A phenylalanine on a β-strand sits at the heart of this site, with charged residues along the strand and a greasy helix next door. It belongs to PurS, a subunit of phosphoribosylformylglycinamidine synthase from Desulfurellales, and the binder is an 88-residue miniprotein.

Target sequence: MKYIVIVKPKKAILDPQGKAIKKVAENYLQSEIKDIRVGKYFEIEIEKEDDGLINKLAKNILSNDVIEDYEVRKA

Starting binder: GLSVDVGGARLSFSFKKDDNGITTITVEYKRGGIRIRTVMPILSPKIAEVYRAAASDLVKRAKEDPDKLDELLKDFFSLYSYLADADQ

Folding the sequences together gives this model.
């Protein structure tokens, strides 16, 4: 069973990598970009489907729930 | 690359720098029947150096206290949220 966990900074939280990429992309395109946000992408393989376990992993290891949100998808 | 095998878990880090100076960090964590994998491209060489040092420290501290592995890994994954862009 394969799960995908996507972790992104909360809307109000500073994203230094997104800011850096936005600046480079705007310079290359010679055009303004509204926003770029960078998150983390995790591939998780487990023997048997267990949504509860994946949510525990996402909350306790893969993200910091003070400054980040996560989304779980089944692949 | 760096790795640690403690408390029934294996954690490994691979660092590869491309021709553009971008460091790609591959992290793999295995415990029992669970495998977690992520790939983290780091655009700043100075920030990549911080990640390399953090990974080395994590491996050392996890060997000293295996019960801390999950907490140390959480802190490692949160680094990008705290780092100022040293190259700005």

Every structure and every change in binding here is predicted by computer, with nothing measured in the lab.

The binder's fourth strand pairs with the target strand carrying F42, while its second helix lies against the target's I61, K40 and E68. Each design modifies the current lead, initially the starting binder. Substituted residues always belong to the binder, and the residues they touch belong to the target.

Q: Strand residue I34 packs against I46 and L53, R37 pairs backbones and forms a salt bridge with E43, helical F77 touches K40, F42 and L62, and terminal Q88 has no steady partner. How is a design with I34V, R37L, F77Y and Q88L predicted to bind?

A: More weakly than the current lead, with no reliable placement on the target. Leucine cannot keep the salt bridge, and tyrosine brings a hydroxyl to a greasy spot, but neither can be singled out.

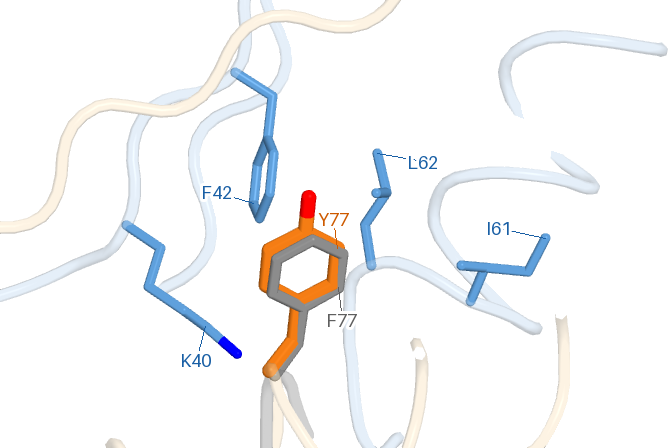
F77Y beside target K40, F42, I61 and L62, with the old side chain gray, the new one orange and target residues blue. The close-ups each come from a single predicted structure, whose polar contacts are dashed; some don't hold up in repeat predictions, and the text doesn't count them.

Q: K74, on the second helix, rests against I61. Does K74S show enhanced predicted affinity?

A: No, diminished. Serine still touches I61 and hydrogen-bonds to the N60 backbone, while binder P41 gains a backbone bond to Q17. Lysine's long hydrocarbon stem probably covers I61 better.

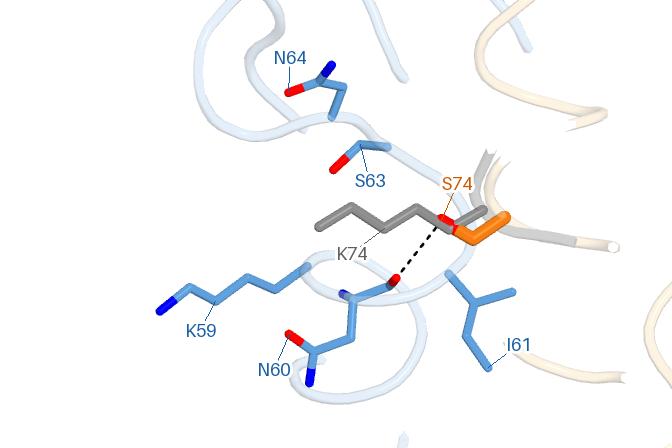
K74S with target N60, I61 and N64.

Q: Strand residue T38 hydrogen-bonds to the Y41 backbone and leans on F42. Could you tell me whether T38S improves modelled affinity?

A: No, modelled affinity drops. Serine keeps both interactions, so the contacts offer no explanation. Threonine's methyl may fill space beside F42 or steady the strand.

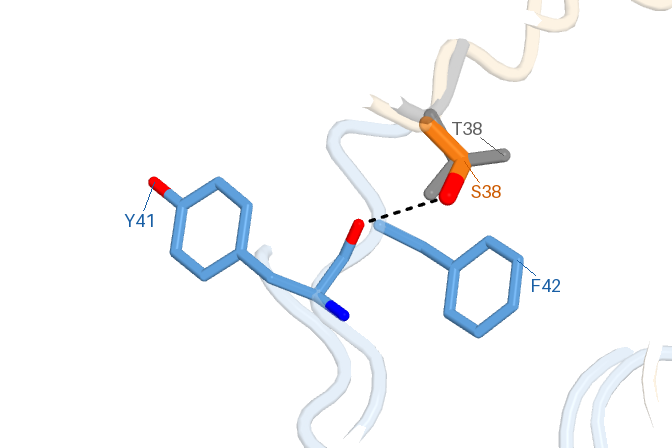
T38S with target Y41 and F42.

Q: Loop residue G33 grazes E45, I46 and E47, and I34 packs on I46 and L53. On the helix, S81 hydrogen-bonds to E68 and Y82 to N64. How should G33M, I34F, S81Y and Y82M together affect predicted binding?

A: It weakens. M33 reaches E47, F34 trades L53 for I44, and Y81 packs against P9, I67 and E68 while keeping its hydrogen bond. However, M82 lets go of N64, and binder L73 and K74 leave I61. Those losses may outweigh the gains, though no single substitution can be blamed.

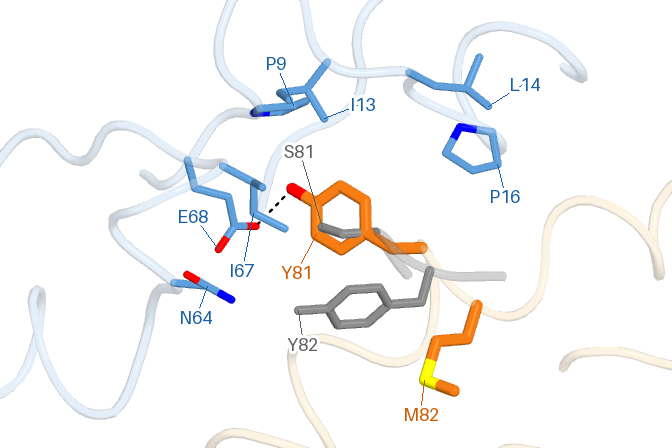
S81Y and Y82M with target P9, N64, I67 and E68.

Q: Y80, on the second helix, lies against K40. Does Y80Q enhance computed affinity?

A: No, it is comparable, and the current lead stays. Glutamine also rests on K40, and binder P41 picks up a backbone bond to Q17. This contact apparently needs no aromatic ring.

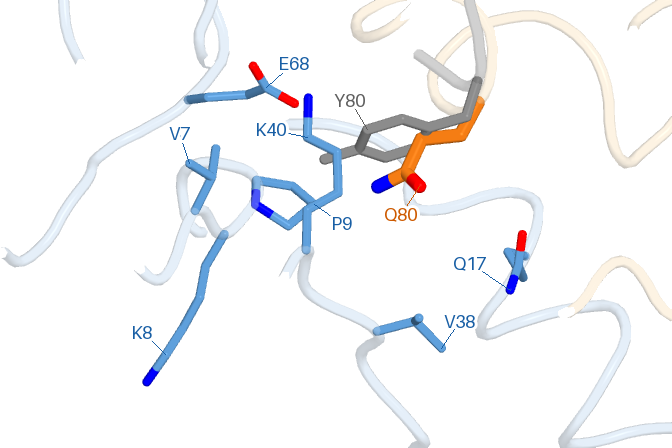
Y80Q with target Q17, V38 and K40.

Q: R35 pairs backbones and forms a salt bridge with E45, I36 packs on F42, I44 and L57, P41 lacks a steady partner, and K74 touches I61. Would R35Y, I36W, P41S and K74T improve predicted affinity?

A: No, predicted affinity drops sharply, and no dependable complex emerges. Tyrosine removes the charge facing E45, and tryptophan may be too bulky between the strands, but their effects cannot be separated from the rest.

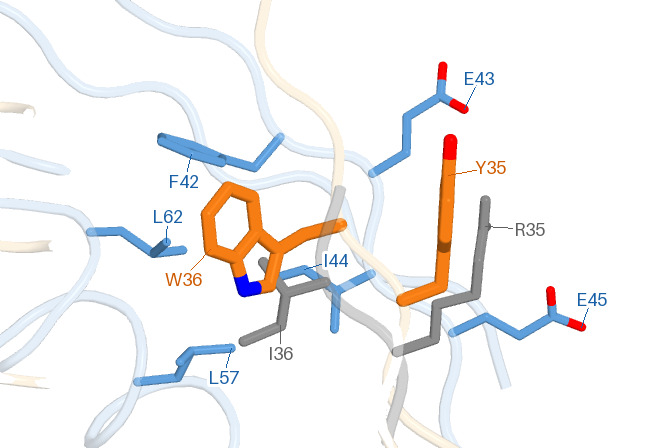
I36W and R35Y with target F42, I44, E45 and L57.

Q: R35 holds E45, while on the helix L73 packs on I61, S78 brushes K40, N64 and E68, and Y80 lies on K40. How is the R35T, L73N, S78L and Y80D design expected to bind?

A: Far more weakly, and its position on the target is uncertain. Giving up a salt bridge while setting polar asparagine against I61 plausibly undermines both strand and helix.

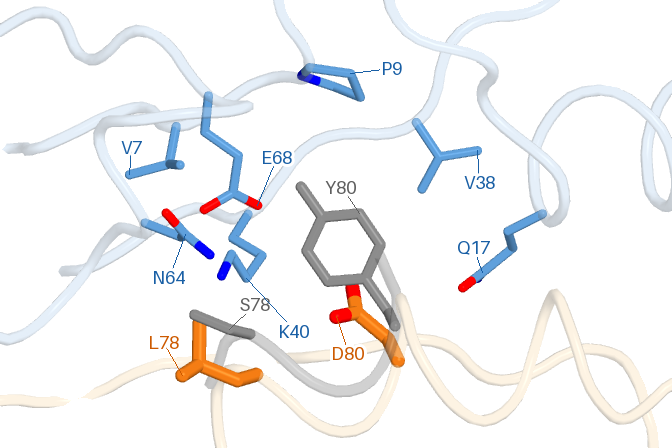
Y80D and S78L with target K40, N64 and E68.

Q: Helical S81 hydrogen-bonds to E68. Does S81Y alone show enhanced predicted affinity?

A: Yes, enhanced, and this design becomes the current lead. Tyrosine keeps the E68 bond and packs against P9, I13, P16, I67 and E68, while binder Y80 now meets P16. The ring likely fills a largely nonpolar hollow beyond serine's reach. Its earlier companions evidently masked this benefit.

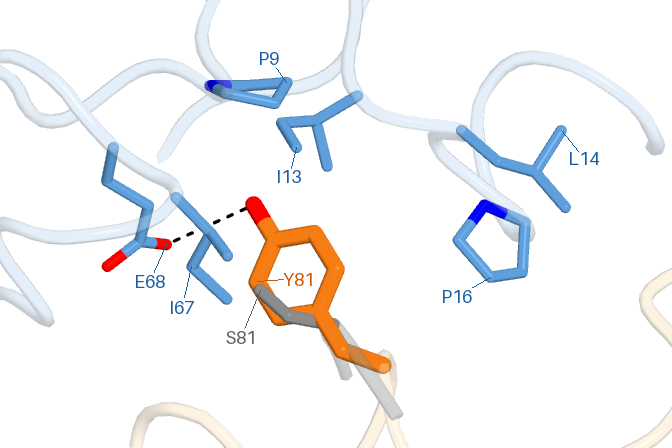
S81Y with target P9, I13, P16, I67 and E68.

Q: L73 packs against I61 from the second helix. May I ask whether L73F improves modelled affinity?

A: No, modelled affinity falls. The ring touches I61 and L62, and new contacts form from binder K74, F77 and Y80 to target N60, K40 and D15, respectively. Yet binder I36 loses L57, D70 loses I61 and K74 loses N64, suggesting that the extra bulk shifts the fit.

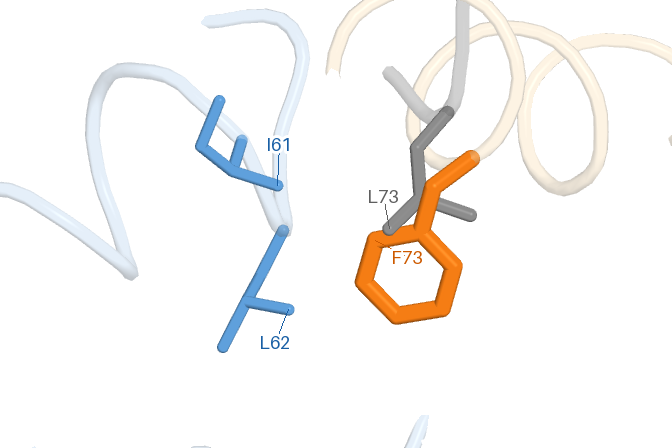
L73F with target I61 and L62.

Q: In the current lead, strand residue I36 nestles among F42, I44, L57 and L62. How does I36V compare in predicted binding?

A: It binds about as well in the model, and isoleucine is retained. Valine keeps F42 and I44 but no longer reaches L57 or L62. Contact with the target's strand may be what matters most here.

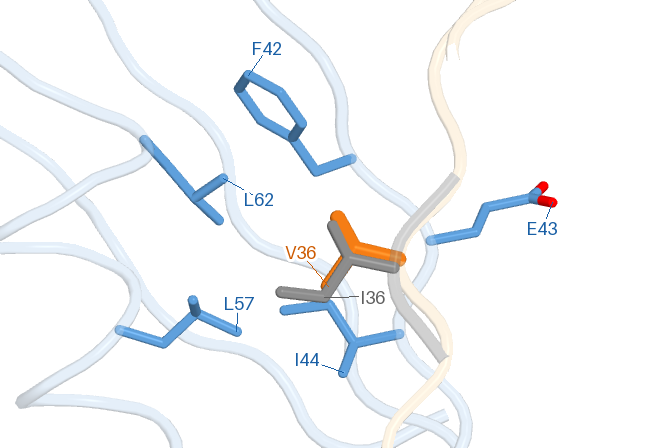
I36V with target F42, I44, L57 and L62.

Q: T38 offers its hydroxyl to the Y41 backbone and packs on F42. Does T38V enhance computed affinity?

A: No, it is greatly diminished, with no trustworthy binding arrangement. Valine has threonine's shape without the hydroxyl, so it probably leaves a buried backbone group unpartnered. Taken with the serine design, this suggests that both hydroxyl and methyl contribute.

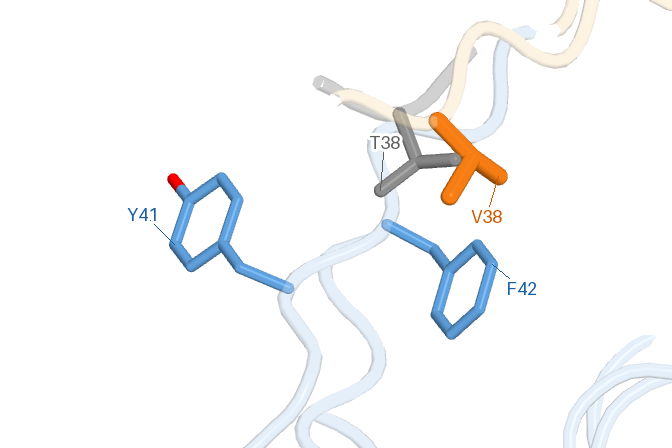
T38V laid onto the earlier design's pose, with target Y41 and F42.

Q: K74 now lies against both I61 and N64. Would you expect K74D to improve predicted affinity?

A: No, predicted affinity drops steeply. Aspartate keeps I61 but loses N64, and binder Y81 slips off P16, although binder L43 and A84 gain I21 and P16, respectively. Like serine, aspartate is short, and its negative charge probably suits the greasy I61 even less.

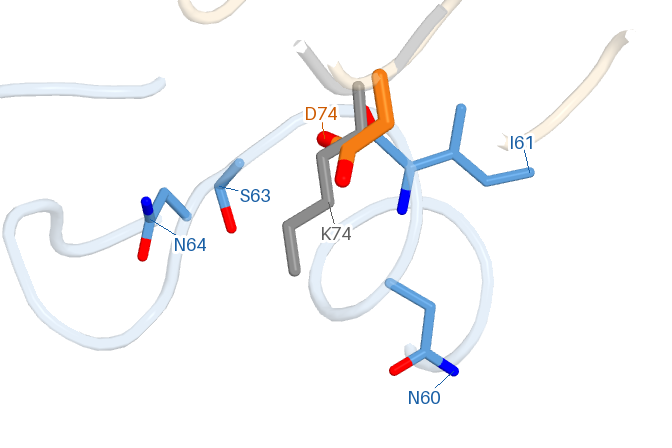
K74D with target N60, I61 and N64.

Q: Helical F77 packs on F42 and L62 and hydrogen-bonds to K40 through its backbone. How is F77L predicted to bind?

A: More tightly, making it the current lead. Leucine keeps the same partners, and binder P41 gains a backbone bond to Q17. That bond has also appeared in weaker designs, so the contacts do not settle the reason. A smaller hydrophobic side chain may simply seat more comfortably.

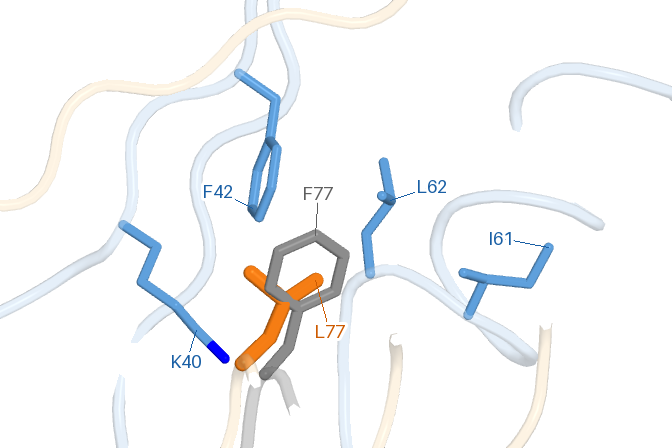
F77L with target K40, F42, I61 and L62.

Q: Y80 now packs against P16 and Q17. Does Y80P show enhanced modelled affinity?

A: No, it is much diminished. Proline only grazes P16, and binder P41 loses its bond to Q17. Since glutamine was tolerated here, the likelier cause is proline distorting the helix that carries binder L77 and Y81.

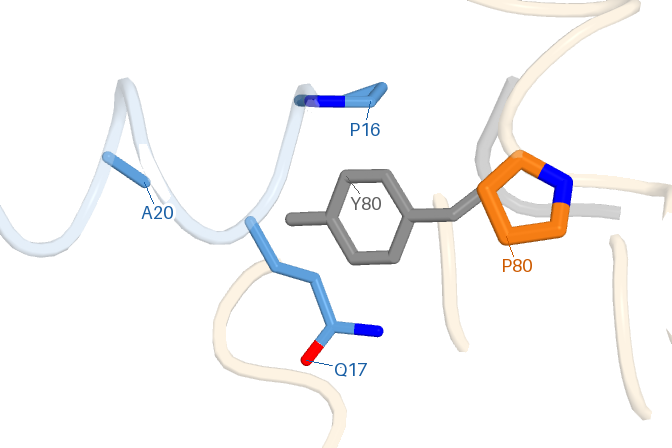
Y80P with target P16, Q17 and A20.

Q: Loop residue L43 skims I21, L77 touches K40, F42 and L62, Y80 meets P16 and Q17, and A86 in the tail has no steady partner. Can you tell me whether L43M, L77R, Y80T and A86D improve predicted affinity?

A: No, predicted affinity drops heavily, and the binder finds no convincing position. Arginine is a natural suspect, bringing positive charge to a hydrophobic patch beside K40, but it is not tested alone.

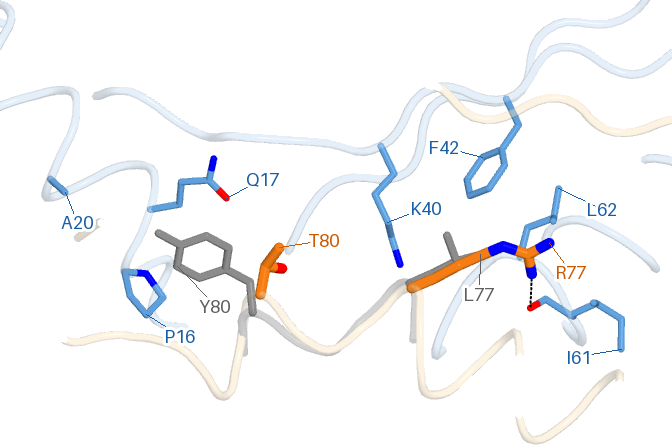
L77R and Y80T with target P16, K40, F42 and L62.

Q: K60 on the first helix and A86 in the tail make no steady contact, S78 brushes K40, N64 and E68, and Y80 packs on P16 and Q17. How is the K60R, S78T, Y80Q and A86P design expected to bind?

A: More tightly, and all these substitutions pass into the current lead. Q80 hydrogen-bonds to K40, T78 lightly touches N64 and I67, and R60 and P86 have no lasting partners. The new bond may help, but Y80Q alone was neutral in an earlier background, so the credit stays with the group.

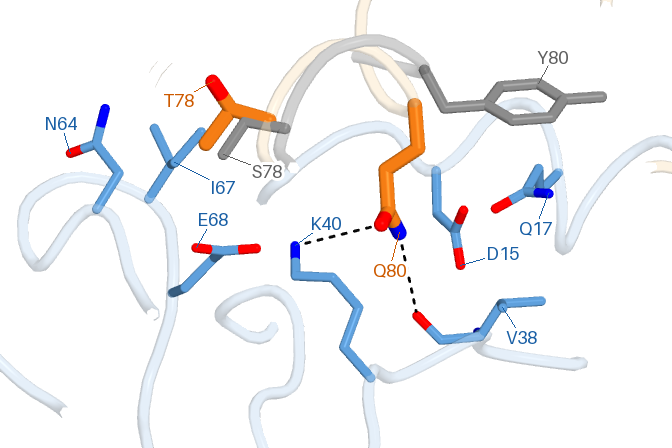
Y80Q and S78T with target K40, N64 and I67.

Q: K17, on the binder's second strand, has no steady target contact. Does K17P enhance computed affinity?

A: No, it is diminished. Proline makes no steady contact either, but binder Q80 loses its bond to K40 while binder L43 gains I21. Lacking a backbone NH, proline may disturb the binder's sheet and alter the interface from a distance.

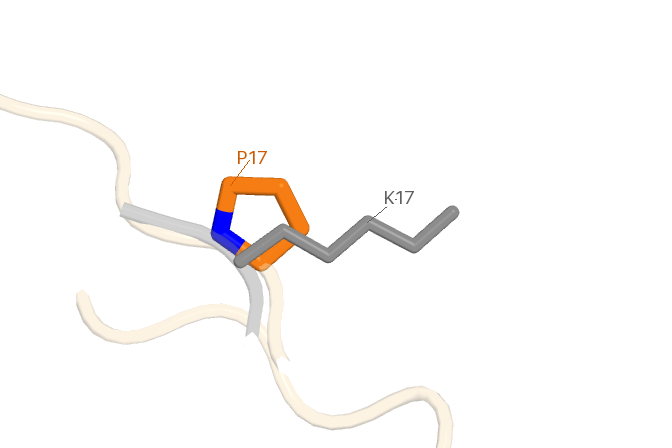
K17P, with no target residue close enough to draw.

Q: E71 sits on the second helix without a steady target partner. Could you say whether E71A improves predicted affinity?

A: No, predicted affinity is steady, and the current lead stands. Alanine likewise stays clear of the target and suits a helix, which probably explains the indifference.

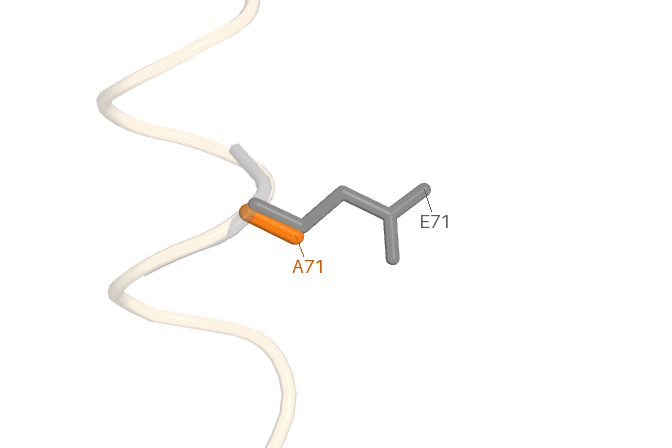
E71A, with no target residue near enough to show.

The best design carries K60R, F77L, S78T, Y80Q, S81Y and A86P. It is predicted to bind far better than the starting binder, with a confidently modelled interface.

Final binder: GLSVDVGGARLSFSFKKDDNGITTITVEYKRGGIRIRTVMPILSPKIAEVYRAAASDLVRRAKEDPDKLDELLKDFLTLQYYLADPDQ

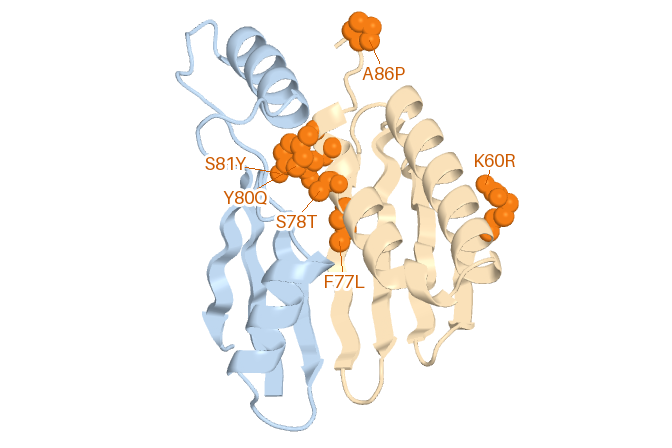
The final complex, with the target pale blue, the binder pale orange and side chains that differ from the start as orange spheres.

The predictions favor a binder that extends the target's sheet and lays a helix alongside. On the strand, binder R35 and R37 pair with target E45 and E43 through backbone bonds and salt bridges, though neither is tested alone. Binder I34 and I36 supply branched hydrophobic side chains for target I46, I44 and F42, with valine tolerated at 36. Position 38 wants threonine, its hydroxyl bonded to the target's Y41 backbone.

On the helix, the models prefer leucine to phenylalanine at 73 and 77, facing target I61, F42 and L62, and a long lysine at 74 across target I61 and N64. Tyrosine at 81 covers the patch around target P9, I13 and I67 while bonding to E68. Position 80 accepts tyrosine or glutamine, the latter able to bond to target K40.

The predictions discourage short or acidic residues at 74, losing either threonine's hydroxyl or its methyl at 38, extra bulk at 73, and proline within the contact helix or at strand position 17.